The target is a bacterial protein containing a CheW-like domain. Its binding site spans several strands, the neighboring loops and a helical stretch near the C-terminus.

Target sequence: MEEREGRTEEKISQVVCFMFADEQYAVDITSVKEVIHARKITPVPQMPDFTLGVINIRGNIIPVFDLRKKFGLEEKAFDNETKMIVVDVDEAQICFVVDEILDNVKIPASSVAPAPSVKMRIKRECIKGIGKLEDRMIIILDLRRLNESILEDIKALSFKE

The starting design, an 87-residue minibinder with four helices: SKKLRQYQVETYFLYRLFHNPDDDFFNKILDDEDFENFEKKVDRYLRRLKKFLKETKEDSKDIRKLRRIYKKLKKLAKKVFKKRKKQ

Backbone model:
């Protein structure tokens, strides 16, 4: 237990950590509405191929995205560890599939570095920062930017009359 | 604008849901209680979107497309909700 010793208060972010494509990722815990076991996803036609479909949670029909497909990463079949994370982004709910939920982590601002200028496996604009905790490197997602990227892909689709 | 983009995302998504060729799509994913909740949310959303489209003074390609999709979505949703209530 560390007591305050008259130093400037350091901001601490609490994030939900998960595995995705053999790397650790995280989102702000305050954005997470639910974490559920993978369930049947009902396909919806004429959406980007990274859109797996929808799920129903008490009459909320929520789109489900496969971020592997969105970022062109290797695919993985669902297994017993596969989870779905429902997040709030502004006033919308979206869901994405993760390989495994790990833990909740408190990350001081001093432990968060900007995304490097070298090419990341996912779009740098969707990365809030890199949490470095001892031997863990945790890619913190920027959910607002991720949602905007998804919107641009949806807008690029043609609509049939 | 952020508000236009938000309406585009949700409207395009809802249109794809309702433009589904599977006539039984909503019966497969919603029980009666969940369907009622979904209908109320769609009705509220469509009212907000109508207000946004009425109040906007800009005449862009994006706004014109959103108006067109809104009209189609409203017609499709009404048909789906009416069909369910006859059952």
């Amino acid at each position: 237990m560390e007591e305050r010793e008259g130093r400037t208060e350091e901001k601490i972010s609490q994030v939900v950590c998960f595995m995705f494509a053999d790397e650790q990722y995280a989102v702000d815990i305050t954005s997470v509405k639910e974490v559920i076991h993978a369930r049947k996803i009902t396909p919806v036609p004429q959406m980007p191929d990274f859109t797996l479909g929808v799920i129903n949670i008490r009459g909320n029909i929520i789109p489900v995205f496969d971020l592997r497909k969105k970022f062109g990463l290797e695919e993985k079949a669902f297994d017993n560890e596969t989870k779905m994370i429902v997040v709030d982004v502004d006033e919308a709910q979206i869901c994405f599939v993760v390989d495994e939920i790990l833990d909740n982590v408190k990350i001081p601002a001093s432990s968060v570095a900007p995304a490097p200028s070298v090419k990341m496996r996912i779009k740098r604009e969707c990365i809030k920062g890199i949490g470095k905790l001892e031997d863990r490197m945790i890619i913190i997602l920027d959910l607002r930017r991720l949602n905007e990227s998804i919107l641009e892909d949806i807008k690029a689709l043609s609509f049939k009359e | 604008s952020k508000k236009l983009r938000q309406y585009q995302v949700e409207t395009y998504f809802l249109y794809r849901l309702f433009h589904n060729p599977d006539d039984d799509f909503f019966n497969k994913i919603l029980d009666d209680e969940d369907f009622e909740n979904f209908e109320k949310k769609v009705d509220r959303y469509l009212r907000r979107l109508k207000k946004f489209l009425k109040e906007t003074k800009e005449d862009s390609k994006d706004i014109r497309k959103l108006r067109r999709i809104y009209k189609k979505l409203k017609k499709l949703a009404k048909k789906v909700f009416k069909k369910r209530k006859k059952q």

All structures and binding outcomes here come from computational prediction, and none has been measured in an assay. Each round edits the binder and is compared with the parent sequence, the best design up to that point.

Round 1. What do Lys41→Tyr in helix 3 and Ile69→Gln in helix 4 do?

Result: Predicted binding is essentially unchanged, and the parent sequence stays. Tyr41 gives up lysine's hydrogen bond to the target's Asn60, while position 69 trades a faint contact with target Phe159 for one with Ser158. That hydrogen bond seems dispensable, though new contacts from helix 1 may compensate.

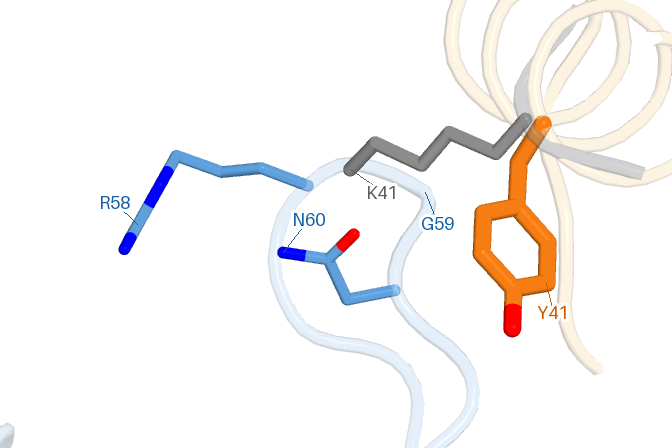
Lys41→Tyr beside target Arg58, Gly59 and Asn60, with the old side chain gray, the new one orange and target residues blue. Throughout, dashed lines are the polar contacts of just the one model drawn; only those that persist from model to model count as bonds in the text.

Round 2. What happens with Leu17→Val in helix 1?

Result: The variant scores above the parent sequence and replaces it. Leucine rests against the target's Val44 and Ile61, whereas the shorter valine only grazes these and Val54. Binder Gln8 gains contact with target Leu151. A smaller side chain may let the helix settle better, but the contacts do not clearly explain the gain.

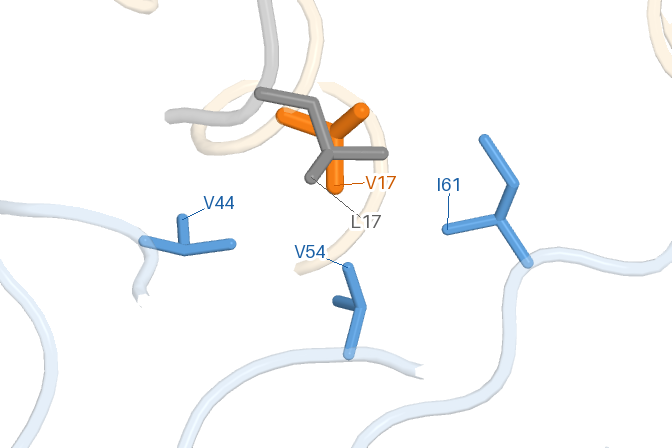
Leu17→Val with target Val44, Val54 and Ile61.

Round 3. How about Val9→Leu in helix 1 with Phe26→Tyr in helix 2?

Result: There is no appreciable change in predicted binding, so neither edit is kept. Leu9 meets the same target residues as valine, Asn147 and Leu151. Tyr26 loses phenylalanine's contact with target Ile61, while binder Arg68 gains a salt bridge to target Glu161.

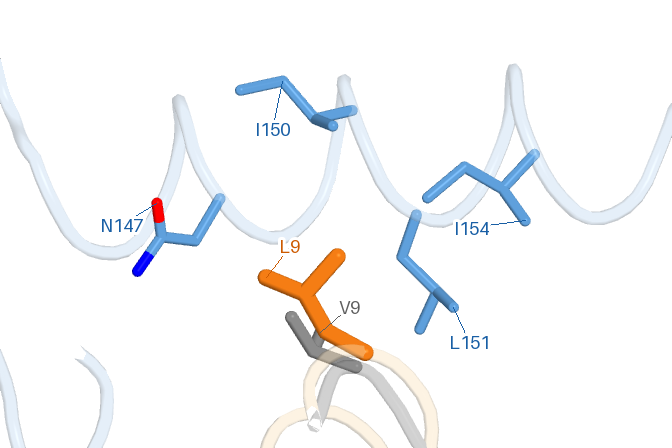
Val9→Leu with target Asn147, Ile150, Leu151 and Ile154.

Round 4. Where do Phe38→Lys in helix 3 and Lys65→Leu in helix 4 take the design?

Result: It scores far below the parent sequence and is dropped. No reliable binding arrangement is predicted. In the parent, Phe38 covers the target's Gly59 and Ile61, and Lys65 lies against target Phe159. A charge on the nonpolar Ile61 surface could be costly, but this round cannot separate the edits.

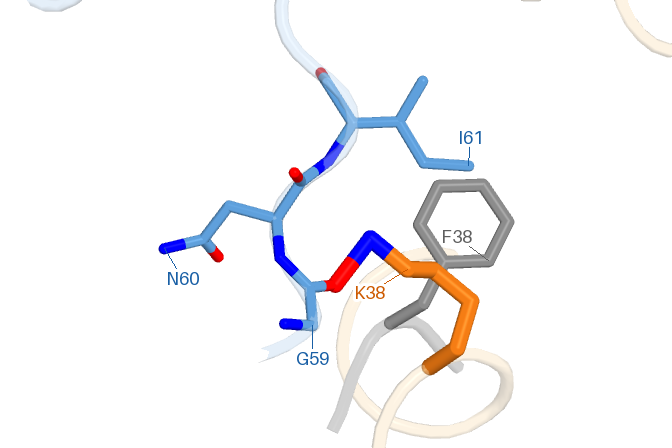
Phe38→Lys near target Gly59, Asn60 and Ile61.

Round 5. What follows from Asn20→Trp, in the loop after helix 1, and Phe25→Glu in helix 2?

Result: A much weaker binder is expected, and both edits are discarded. The binder's placement becomes uncertain. Previously, Asn20 sits against the target's Pro45, and Phe25 against its Thr42, Val44 and Val54. Tryptophan may crowd the loop, or glutamate may be a poor partner for that largely nonpolar patch.

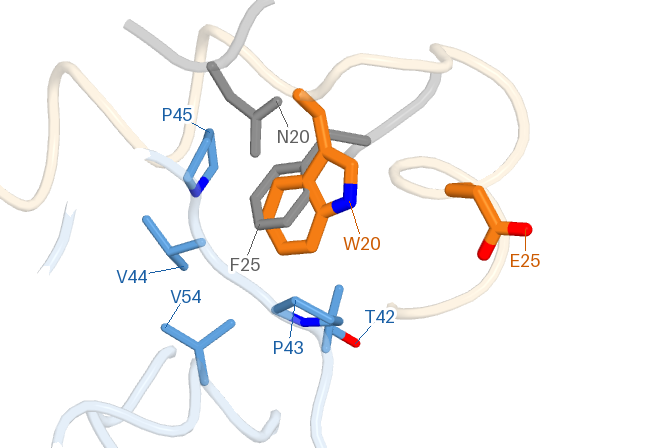
Asn20→Trp and Phe25→Glu by target Thr42, Pro43, Val44, Pro45 and Val54.

Round 6. And Leu30→Lys, in the loop after helix 2, with Arg48→Gln in helix 3?

Result: Predicted binding is sharply reduced, so the parent sequence stands. The complex has no dependable geometry. The edits remove a leucine that leans on the target's Asn56 and Ile61 and an arginine that pairs with its Glu91. Either loss could matter.

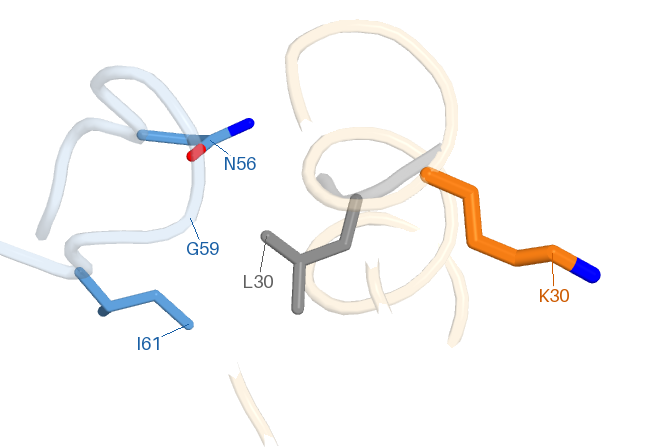
Leu30→Lys, with the variant laid onto the earlier design's pose, near target Asn56, Gly59 and Ile61.

Round 7. What comes of Gln8→Glu in helix 1 and Asn37→Arg in helix 3?

Result: Predicted binding is improved, and both edits enter the parent sequence. Glu8 keeps glutamine's contact with the target's Leu151 and adds a salt bridge to Lys155. Arg37, like asparagine, only skims target Arg58 and Gly59. The new charge pair is a plausible cause, though neither edit is tested alone.

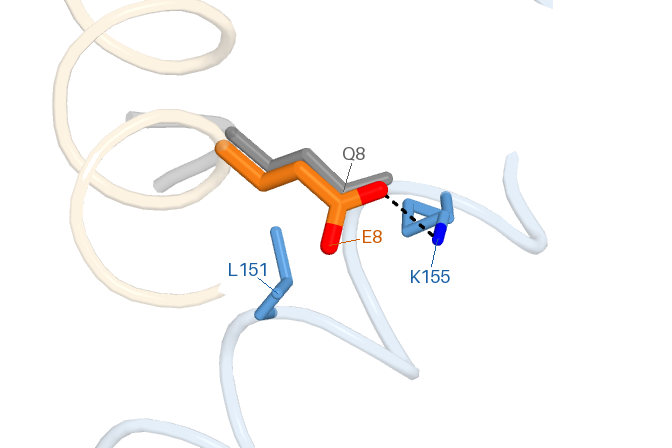
Gln8→Glu with target Leu151 and Lys155.

Round 8. What does Phe38→Ser in helix 3 do by itself?

Result: It is computed to be highly unfavorable and is rejected. Serine hydrogen-bonds to the target's Asn56 and Gly59 backbone, but abandons Ile61. Binder Phe26 and Ile29 also lose Ile61, and binder Leu30 loses Asn56. The ring apparently supports a hydrophobic cluster that hydrogen bonds cannot replace, which would also fit round 4.

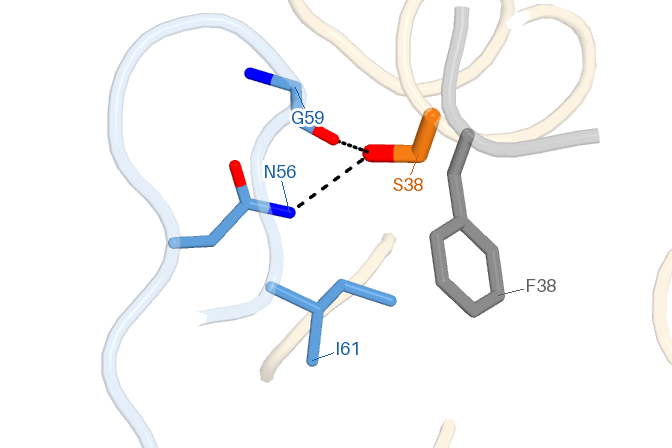
Phe38→Ser with target Asn56, Gly59 and Ile61.

Round 9. How does Tyr12→His in helix 1 fare?

Result: It scores level with the parent sequence, which is retained. Tyrosine spans the target's Leu151, Ile154 and Lys155, while the smaller histidine reaches only Leu151. Binder Arg16 gains a hydrogen bond to the target's Ile154 backbone, possibly offsetting the lost coverage.

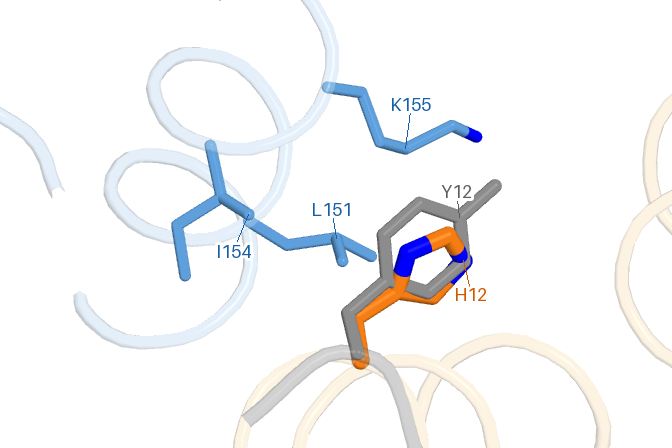
Tyr12→His with target Leu151, Ile154 and Lys155.

Round 10. What if helix 1 takes both Val9→Arg and Arg16→Leu?

Result: Predicted binding holds steady, and neither edit goes forward. Arg9 still touches the target's Asn147 and Leu151 and adds a salt bridge to Asp90. Leu16 loses arginine's hydrogen bond to the target's Gln46 backbone, but keeps Met47 and Phe159 and picks up Ser158. Gains and losses may cancel.

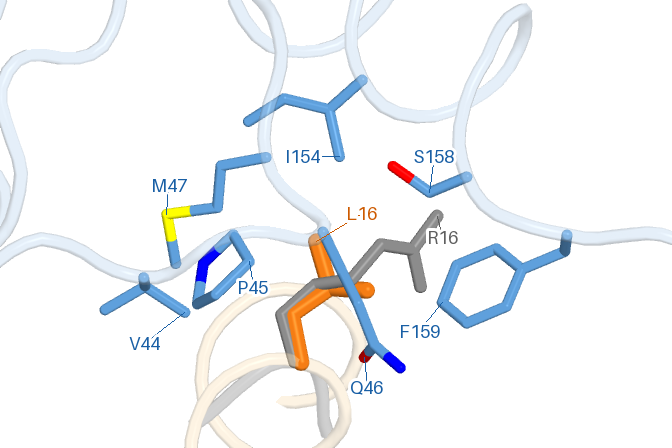
Arg16→Leu among target residues including Gln46, Met47, Ser158 and Phe159.

Round 11. What is the effect of Val9→Phe in helix 1 with Lys41→Arg in helix 3?

Result: This variant is expected to be a stronger binder and becomes the parent sequence. Beyond valine's partners, Asn147 and Leu151, Phe9 reaches the target's Phe65, Ile94, Ile150 and Ile154. Arg41 stays against target Asn60 without lysine's hydrogen bond. The ring seems to fill a hydrophobic pocket that leucine and arginine leave open, although the credit belongs to the pair of edits.

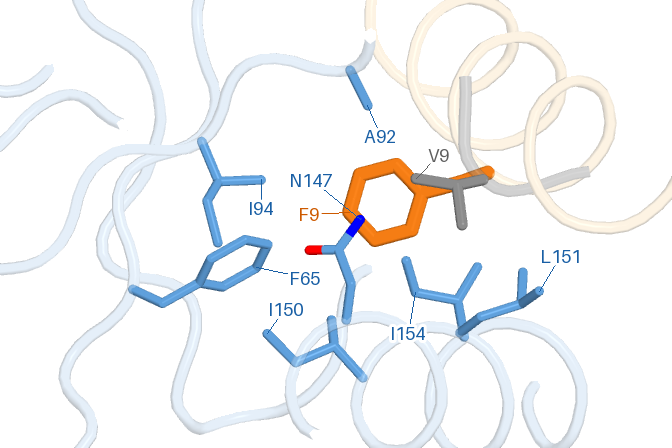
Val9→Phe among target residues including Phe65, Ile94, Asn147, Ile150, Leu151 and Ile154.

Round 12. How do Phe25→Tyr in helix 2 and Leu30→Met in the following loop compare?

Result: The pair is computed to be neutral and is not adopted. Tyr25 keeps the target's Thr42, loses Val54 and hydrogen-bonds to the Pro43 backbone. Met30 preserves leucine's contacts with target Asn56 and Ile61. Retaining an aromatic ring and a nonpolar chain probably explains the tolerance.

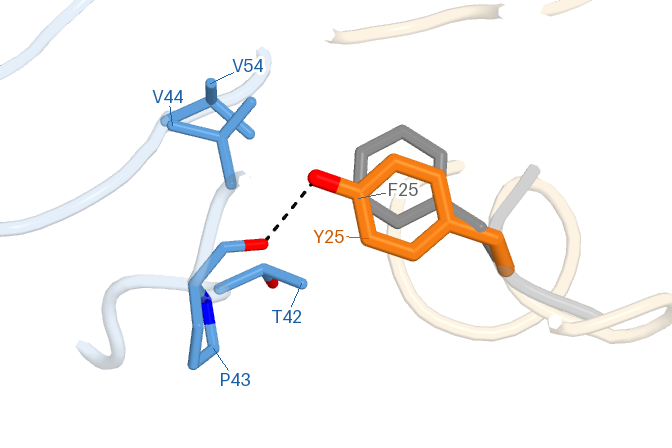
Phe25→Tyr with target Thr42, Pro43, Val44 and Val54.

Round 13. What about Arg5→Ser in helix 1 and Arg48→Leu in helix 3?

Result: Predicted binding is about the same, so the parent sequence remains. Ser5 loses the salt bridge to the target's Glu148 and only brushes Leu151; Leu48 loses the one to target Glu91. Neither bridge appears essential, which shifts suspicion in round 6 toward Leu30→Lys.

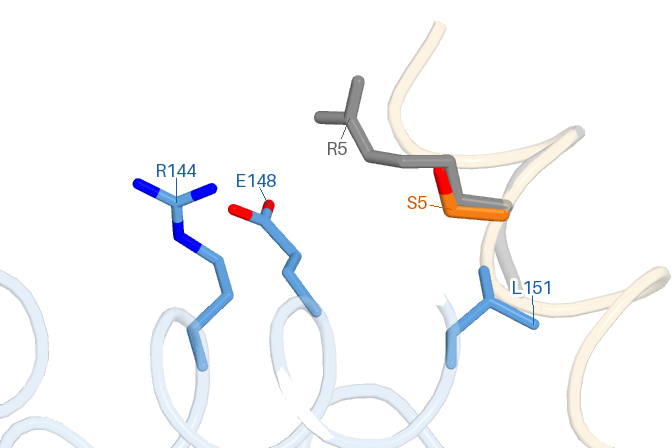
Arg5→Ser near target Arg144, Glu148 and Leu151.

Round 14. What happens when Leu30→Arg, in the loop after helix 2, joins Lys72→Asn in helix 4?

Result: The design scores far below the parent sequence and is set aside. Arg30 leaves the target's Asn56 and Ile61, Asn72 leaves its Glu161, and binder Ile29 loses a backbone hydrogen bond to Asn56. With methionine tolerated and both lysine and arginine accompanying large drops, position 30 probably needs a nonpolar side chain, though it is never edited alone.

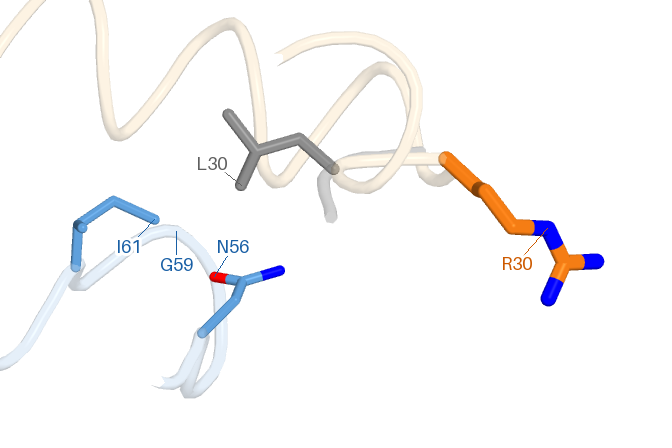
Leu30→Arg near target Asn56, Gly59 and Ile61.

Round 15. What do Arg5→Tyr in helix 1 and Asp34→Trp in helix 3 bring?

Result: Predicted binding is reduced, and the edits are left behind. Tyr5 still lies against the target's Glu148 and Leu151, without the salt bridge. Trp34 stays on target Arg58 and Gly59 but forfeits aspartate's hydrogen bonds to Asn56 and the Gly59 backbone. Since round 13 tolerates losing the Arg5 bridge, position 34 is the likelier cause.

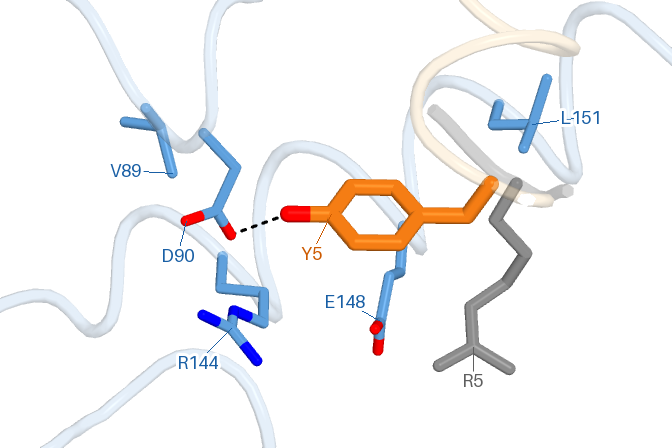
Arg5→Tyr near target Asp90, Arg144, Glu148 and Leu151.

Round 16. How does helix 4 respond to Asp62→Asn and Arg68→His?

Result: Predicted binding is effectively unchanged, and the parent sequence is kept. Asn62 trades a salt bridge to the target's Lys155 for a glancing contact, and His68 loses the bridge to target Glu161. These charge pairs seem to add little, perhaps because water competes for them.

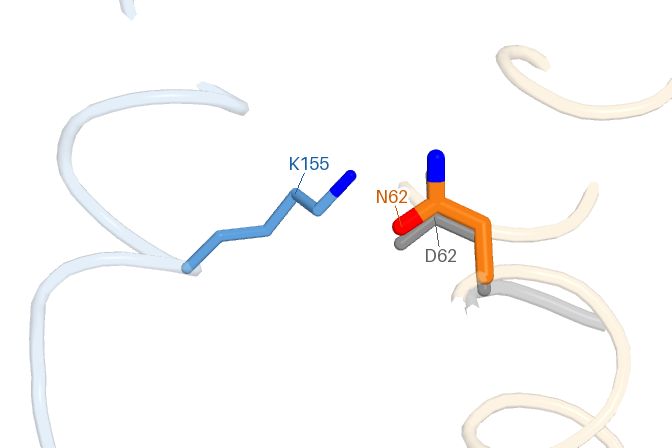
Asp62→Asn with target Lys155.

The best design overall comes from round 11 and carries Gln8→Glu, Val9→Phe, Leu17→Val, Asn37→Arg and Lys41→Arg. It scores far above the start, with a confidently predicted interface.

Final sequence: SKKLRQYEFETYFLYRVFHNPDDDFFNKILDDEDFERFEKRVDRYLRRLKKFLKETKEDSKDIRKLRRIYKKLKKLAKKVFKKRKKQ

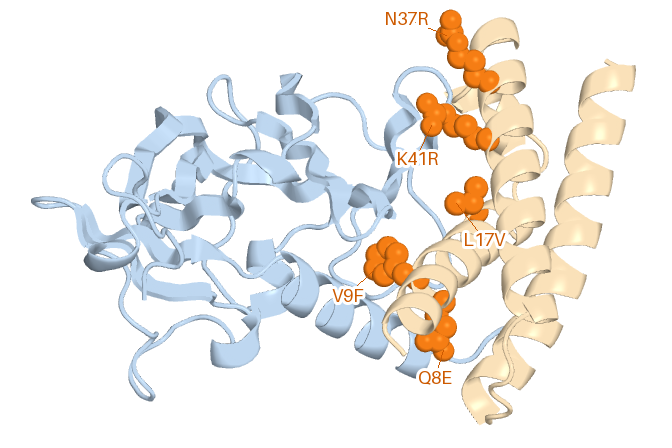
The whole final complex, with the target pale blue, the binder pale orange and side chains that differ from the start as orange spheres.

So what does this target want? The predictions favor nonpolar coverage of two regions. Around target Ile61, the clearest need is binder Phe38, supported by Ile29 and leucine or methionine at position 30, with an aromatic residue at 25 beside target Thr42 and the smaller valine at 17. At the target's C-terminal helix, they favor Phe9 in the pocket lined by Phe65, Ile94, Ile150 and Ile154.

Among polar contacts, the predictions lean toward binder Asp34 hydrogen-bonding to target Asn56 and Gly59, and binder Glu8 pairing with target Lys155. The salt bridges from binder positions 5, 48, 62 and 68 look optional. What the predictions disfavor most clearly is replacing the ring at 38 with a small polar side chain. On the evidence of paired edits, they also argue against charges at 25, 30 or 38 and tryptophan at 20 or 34.